# Fitting a minibinder to a tick salivary lipocalin

How can a small protein cover oily side chains without stranding the polar groups between them? This site on a salivary lipocalin from Ixodes poses that problem: its strands and loops mix hydrophobic surface with groups that need hydrogen-bond partners once water is displaced. Every structure and binding outcome here is computed, and none is measured.

Target sequence: MQRTCLLVVTTWFFGVTRIKCDGHIPVEDDPQYSEFQHPEKLLGGTETYYMMYRTYHTGSTIRCISSTVLCTYGNGTYLNRFGARLTNSTIAFDLPVALTTTEGHNTPNAMLHKTSPVDKNDTLFILMYLEPNRTCAVLRVPSEKNGCSLFVQEKFADEKVPTKCADIYRNNCPNVTNILYESSCRNKTREST

Starting binder, 63 residues: QKLADMSPAMQKLVRALAKKMKAGGEVDLQELLAEHGDEEVQKDFMSMLRNGNASPVEELAAQ

Predicted structure:
């Protein structure tokens, strides 16, 4: 085994090794993508992001899922406002977000936060790709059958999803697309001045 | 799931959410949950919303 250990990363069926033999490194663990995987850059502004689509919770009627950084506590923790729309009203709650580091990484590449006010446990969200201009991001959600969600900044949400984020999602995520965003997501809260 | 099939505590939460939605504006979900039900009812309510079973709330808010 060790001598032909190019087989070790394969399943028992081949005995081949190597990550190379198995042919694929997840993008979230690919060193070539490490510069795009700094969640402190994602959380470094106060822009609202909308979840454009995700692979999971296919039966949900919830639309217009959003997140906005309200402030930082320092030390890699933040307070975010999470919103969603039911019918014509926005429901919202504010929850802390903590940076974290997953196996094989030297700096924070993921976030831990609850998904509702009543959850006792955090959910892990791994940053797969953040556009350098911060327009869009793709997250891996291991607890959701290794699914994904794609976010776009509010001011660009009515435009075509940036090609690189769409490609990362398509090439690395379960083959499911549940669309959550529609142009009406931006209407009511923006009219208040 | 129909509203009548829910526990009385659950019905109270659903009606309270619908009332706040009818009043307009943003609904502070943390405040709503703090005013109603024990921890178990709150968890069941959030599970209902997360799983896409919000039709009873939407129907009440539209009345």
């Amino acid at each position: 085994m060790q001598r032909t250990c190019l087989l070790v990363v394969t399943t028992w069926f081949f005995g081949v090794t190597r990550i190379k033999c198995d042919g694929h490194i997840p993008v979230e663990d690919d060193p070539q993508y490490s510069e795009f995987q700094h969640p402190e850059k994602l959380l470094g502004g106060t822009e609202t992001y909308y979840m454009m689509y995700r692979t999971y919770h296919t039966g949900s009627t919830i639309r217009c899922i959003s997140s906005t950084v309200l402030c930082t506590y320092g030390n890699g923790t933040y307070l975010n406002r999470f919103g969603a729309r039911l019918t014509n009203s926005t429901i919202a709650f504010d929850l802390p977000v903590a940076l974290t580091t997953t196996e094989g990484h030297n700096t924070p590449n993921a976030m831990l936060h609850k998904t509702s006010p009543v959850d006792k446990n955090d959910t892990l969200f791994i940053l797969m790709y953040l556009e350098p201009n911060r327009t869009c991001a793709v997250l891996r959600v291991p607890s959701e059958k290794n699914g994904c969600s794609l976010f776009v900044q509010e001011k660009f949400a009515d435009e075509k999803v940036p090609t690189k984020c769409a490609d990362i999602y398509r090439n690395n995520c379960p083959n499911v697309t549940n669309i959550l965003y529609e142009s009406s997501c931006r209407n009511k809260t923006r009219e208040s001045t | 799931q129909k509203l009548a099939d829910m526990s009385p505590a659950m019905q109270k939460l659903v009606r309270a959410l619908a009332k706040k939605m009818k009043a307009g504006g943003e609904v502070d979900l943390q405040e709503l949950l703090a005013e109603h039900g024990d921890e178990e009812v709150q968890k069941d309510f959030m599970s209902m919303l997360r799983n896409g079973n919000a039709s009873p709330v939407e129907e009440l808010a539209a009345q």

Residues belong to the binder unless marked as the target's. Each trial modifies the reference, the best design so far, and is compared with it.

## Trial 1: Met21 to lysine, Glu26 to asparagine

Q: Does the variant with lysine in place of Met21 and asparagine in place of Glu26 enhance binding?

A: No, it greatly reduces predicted binding. In the reference, Met21 in the first helix lies against target Leu86 and Ser89, and Glu26 on the binder's strand meets target Thr90 and Ala92. The variant cannot be placed reliably, so its contacts are unknown, and neither change can be blamed alone.

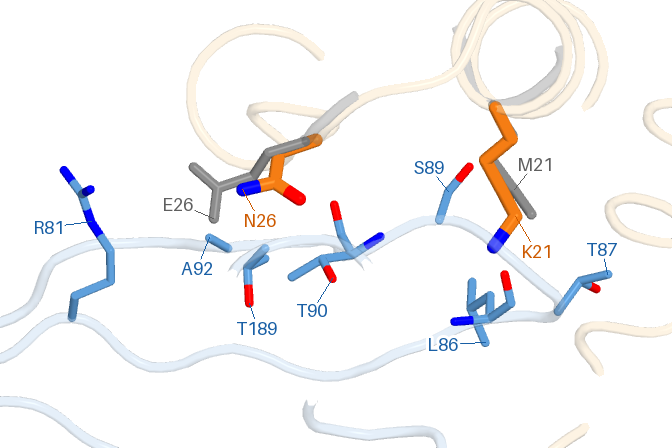
Lysine at 21 and asparagine at 26, overlaid on the reference pose near target Leu86, Ser89 and Thr90, with old side chains gray, new ones orange and target residues blue. Here and below, any dashes link polar atoms that lie close in one sampled model; only those that persist from model to model count as bonds in the text.

## Trial 2: Leu29 to phenylalanine, Gln30 to methionine

Q: What happens to affinity with phenylalanine in place of Leu29 and methionine in place of Gln30?

A: Predicted affinity falls sharply. Both original residues, in the second helix, touch target Phe93, and Gln30 hydrogen-bonds to the backbone of target Asp94. Methionine lacks glutamine's amide, which may matter, but no dependable complex emerges to show it.

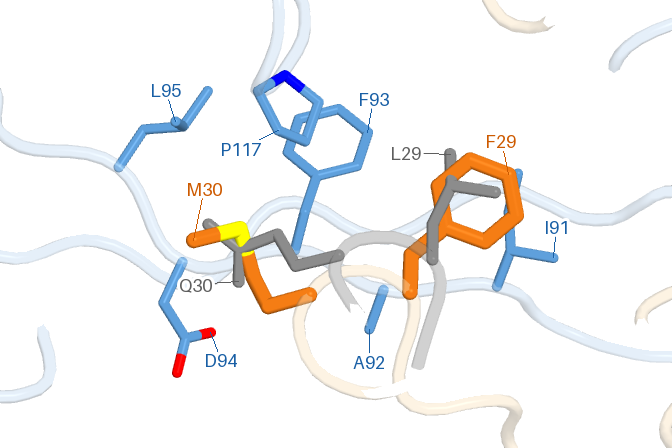
Phenylalanine at 29 and methionine at 30, near target Phe93 and Asp94.

## Trial 3: Gln30 to phenylalanine

Q: How does phenylalanine in place of Gln30 look for binding?

A: Poor; modelled binding deteriorates, and the binder's position becomes uncertain. Glutamine rests against target Phe93 and Pro117 while bonding to the target backbone. A ring could offer packing but not that bond, suggesting that the polar tip matters.

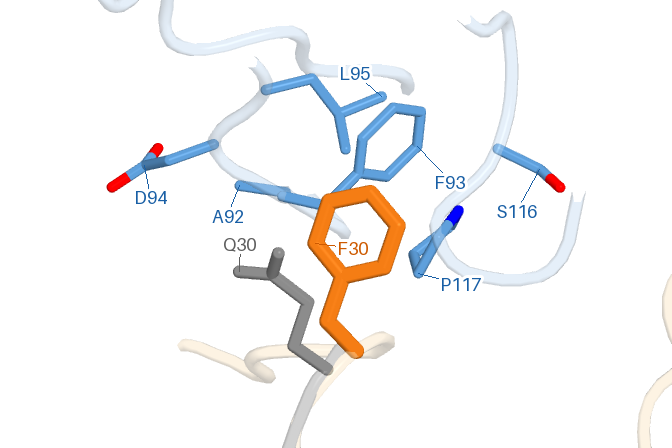
Phenylalanine at 30, overlaid on the reference pose near target Phe93, Asp94 and Pro117.

## Trial 4: Gly25 to tyrosine, Leu33 to lysine

Q: Would tyrosine in place of Gly25 and lysine in place of Leu33 be a step backward?

A: Yes, predicted binding worsens greatly, with no trustworthy placement. Gly25, in a loop, only grazes target Ser89 and Thr90, while Leu33 in the second helix covers target Pro117. Tyrosine may restrict the loop, or lysine may bring charge to a nonpolar contact.

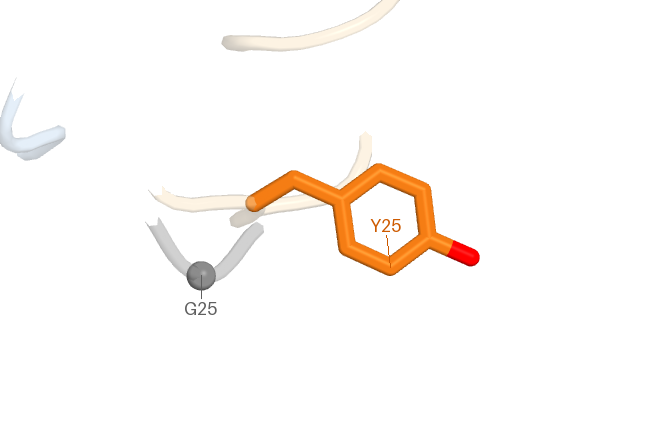
Tyrosine at 25, overlaid on the reference pose, with no target residue close enough to draw.

## Trial 5: Val27 to methionine

Q: Does methionine in place of Val27 strengthen binding?

A: No, computed binding gets weaker. Val27 pairs its backbone with target Thr90 and Ala92 and leans on target Ile91. The variant's arrangement is unresolved, but compact, branched valine plausibly supports this strand better than a long, flexible side chain.

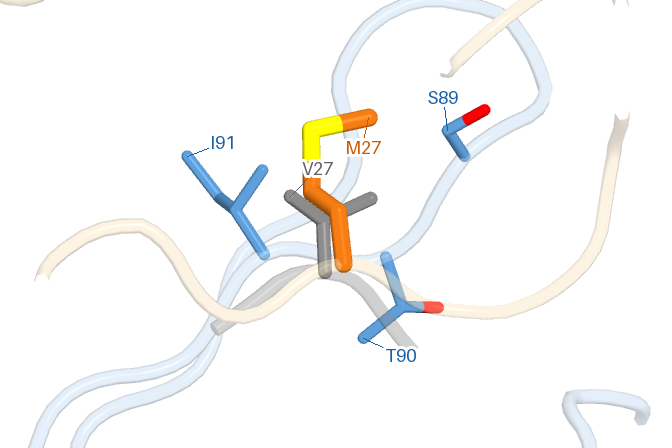
Methionine at 27, near target Ser89, Thr90 and Ile91.

## Trial 6: Arg50 to lysine, Glu58 to aspartate

Q: Does the variant with lysine in place of Arg50 and aspartate in place of Glu58 enhance binding?

A: No, predicted binding is essentially unaltered, so the reference stays. In the third helix, lysine keeps arginine's hydrogen bond to target Thr115 and salt bridge with target Asp119, adding a backbone bond to target Ser60. In the fourth, aspartate rests on target Thr87, which glutamate only brushes. Conserving both charges probably explains the similarity.

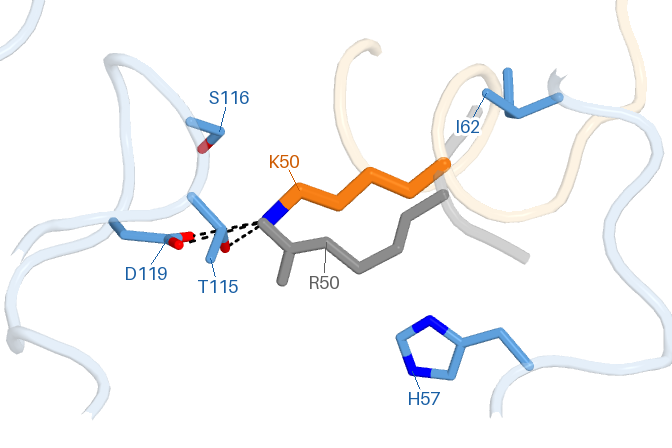
Lysine at 50, near target Thr115 and Asp119.

## Trial 7: Glu26 to aspartate, Leu29 to phenylalanine

Q: What happens to affinity with aspartate in place of Glu26 and phenylalanine in place of Leu29?

A: Expected affinity falls steeply, and no clear binding mode remains. Aspartate keeps the charge but has less reach toward target Thr90 and Ala92, while phenylalanine adds bulk beside target Phe93. This trial cannot separate their effects.

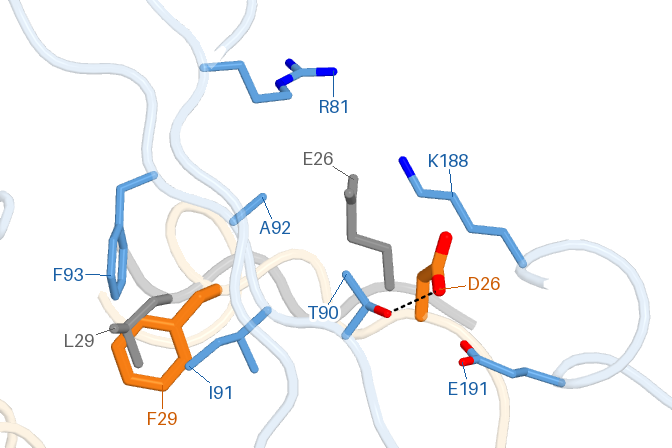
Aspartate at 26 and phenylalanine at 29, near target Thr90, Ala92 and Phe93.

## Trial 8: Gln30 to lysine, Glu58 to histidine

Q: How do lysine in place of Gln30 and histidine in place of Glu58 look for binding?

A: Poor; predicted binding deteriorates, leaving the new contacts unknown. Glu58 is marginal in the reference, whereas Gln30 both packs and hydrogen-bonds. Losing glutamine is a plausible cause, consistent with trial 3, though histidine may contribute.

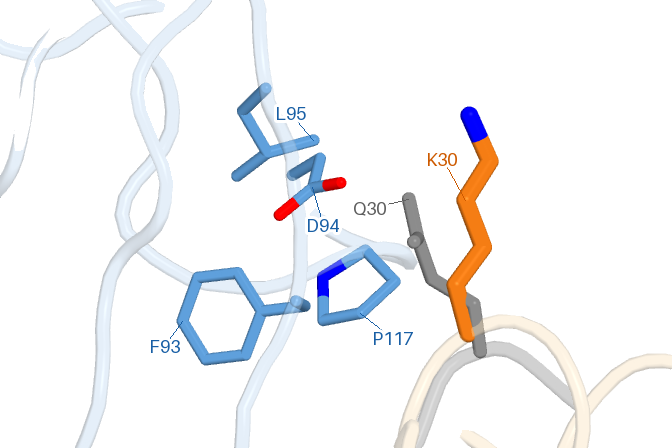
Lysine at 30, near target Phe93, Asp94 and Pro117.

## Trial 9: Leu29 to phenylalanine

Q: Would phenylalanine in place of Leu29, by itself, be a step backward?

A: Yes, modelled binding worsens greatly, with no settled position for the binder. Leu29 touches target Phe93 and pairs its backbone with target Ala92, so a rigid ring may crowd that pairing apart. This change could suffice to explain trials 2 and 7.

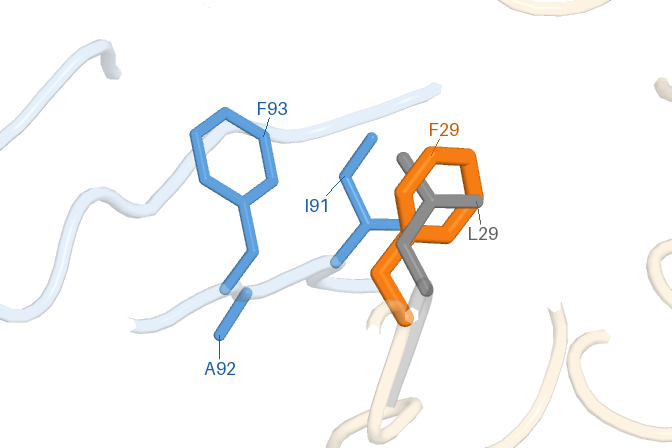
Phenylalanine at 29, near target Ile91, Ala92 and Phe93.

## Trial 10: Arg50 to phenylalanine, Asn51 to tyrosine

Q: Do phenylalanine in place of Arg50 and tyrosine in place of Asn51 strengthen binding?

A: Yes, predicted binding strengthens greatly, and this variant becomes the reference. Arginine's salt bridge disappears, but Phe50 nestles against target Ala84, Ile91 and Phe93, with backbone bonds to target Arg54 and Ser60. Where Asn51 skims target Gly59, Tyr51 meets target His57 and hydrogen-bonds to target Thr115. Gly52, Asn53 and Ala54 also engage target Thr61. Burying hydrophobic surface plausibly outweighs the lost charge pair, although neither change is isolated.

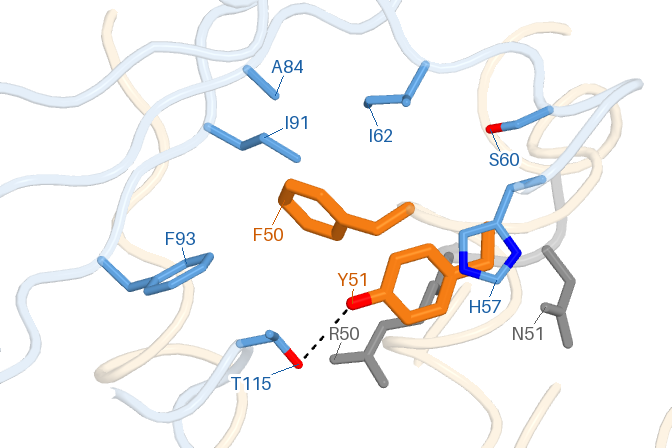
Phenylalanine at 50 and tyrosine at 51, near target His57, Ala84, Ile91 and Phe93.

## Trial 11: Val41 to glycine

Q: Does the variant with glycine in place of Val41 enhance binding?

A: Yes, it enhances predicted binding and is carried forward. Neither residue at this third-helix position touches the target consistently. Leu33 gains contact with target Val118, perhaps through a shift of the helices, but the contacts do not establish the cause.

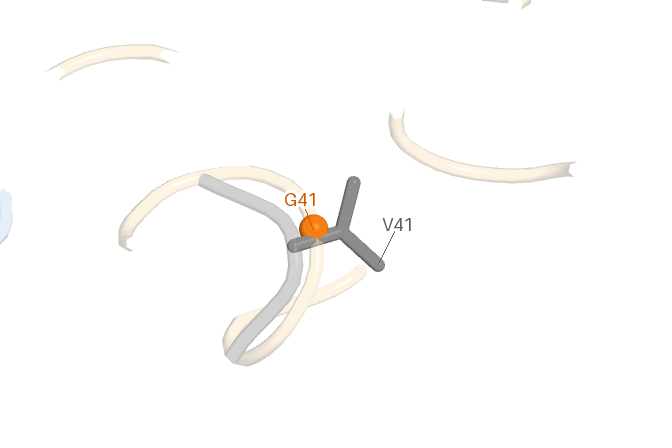
Glycine at 41, with no target residue close enough to draw.

## Trial 12: Leu33 to aspartate, Glu58 to serine

Q: What happens to affinity with aspartate in place of Leu33 and serine in place of Glu58?

A: Computed affinity falls sharply, and the complex becomes ill-defined. In the reference, Leu33 covers target Pro117 and Val118, and Glu58 now bonds to the backbone of target Thr87. Burying aspartate could be costly, and serine may be too short for that bond.

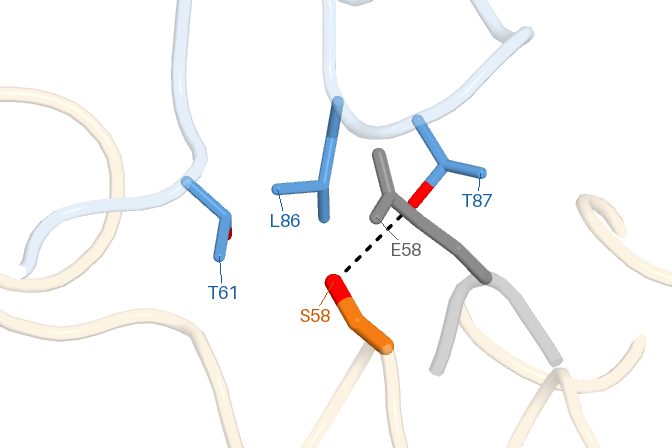
Serine at 58, near target Thr61, Leu86 and Thr87.

## Trial 13: Met21 to glutamate, Tyr51 to asparagine

Q: How do glutamate in place of Met21 and asparagine in place of Tyr51 look for binding?

A: Promising: predicted binding improves, and both changes enter the reference. Like methionine, Glu21 touches target Leu86, but it also hydrogen-bonds to the backbone of target Thr87, Asn88 and Ser89, and to that serine's side chain. A carboxylate suits a loop offering backbone NH groups, which may explain the gain.

Leu17 now reaches target Leu86 and Gly25 pairs with the backbone of target Asn88 and Thr90, while Glu26 loses its packing against that threonine. The restored Asn51 gives up the bond to target Thr115 for one to target His57, so it may share the credit.

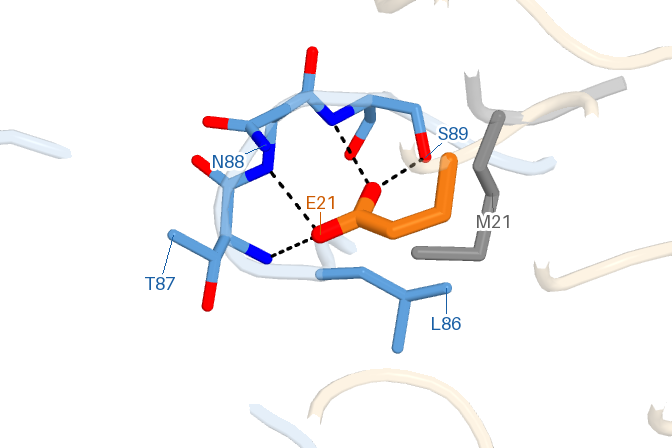
Glutamate at 21, near target Leu86, Thr87, Asn88 and Ser89.

## Trial 14: Glu21 to leucine, Asn51 to phenylalanine

Q: Would leucine in place of Glu21 and phenylalanine in place of Asn51 be a step backward?

A: Yes, expected binding worsens greatly. Leu21 still touches target Leu86, and Phe51 lies against target His57 and Thr115, but both positions lose their hydrogen bonds. Gly25's backbone pairing and Leu17's contact also vanish. New packing by Glu26 and Met46 apparently cannot replace the polar network.

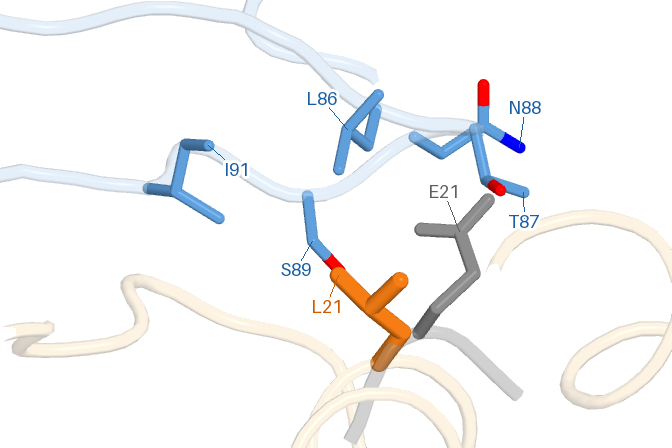
Leucine at 21, near target Leu86, Thr87, Asn88 and Ser89.

## Trial 15: Glu26 to leucine, Val27 to leucine

Q: Does leucine in place of both Glu26 and Val27 strengthen binding?

A: No, predicted binding gets weaker. Leu26 rests on target Thr90, which glutamate only grazes. Leu27 keeps valine's backbone pairing and contact with target Ile91 while adding target Ser89, and Lys22 gains a backbone bond to target Arg190. These contacts do not explain the loss.

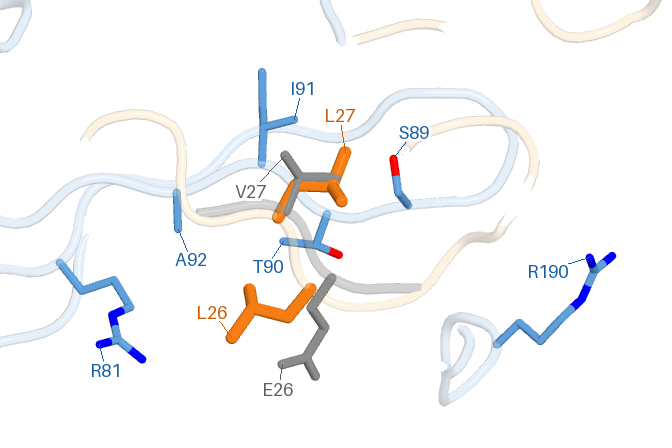
Leucines at 26 and 27, near target Ser89, Thr90, Ile91 and Arg190.

## What this target wants from a binder

The best design comes from trial 13 and is predicted to bind far better than the start. It carries glutamate in place of Met21, glycine in place of Val41 and phenylalanine in place of Arg50.

Final sequence: QKLADMSPAMQKLVRALAKKEKAGGEVDLQELLAEHGDEEGQKDFMSMLFNGNASPVEELAAQ

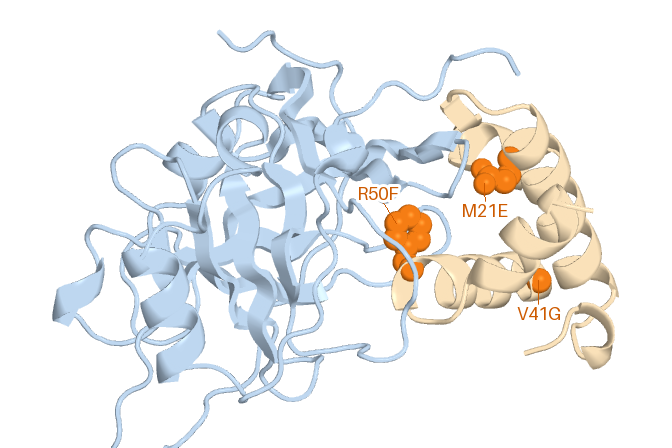
The final complex, with the target pale blue, the binder pale orange and side chains that differ from the start as orange spheres.

The predictions favor backbone pairing with the target strand through Gly25, Val27 and Leu29, beside hydrophobic packing: an aromatic ring at 50 against target Ala84, Ile91 and Phe93, and leucine at 33 on target Pro117. Around these they favor hydrogen-bonding side chains: Glu21 and Glu58 at the target's Thr87 loop, Gln30 at target Asp94 and Asn51 at target His57. Glycine is preferred to valine at 41, for unclear reasons.

They disfavor methionine at 27 and phenylalanine at 29 or 30. Less certainly, because the evidence comes from paired changes, they argue against bulk at 25, charge at 33, and purely hydrophobic side chains at 21 and 51.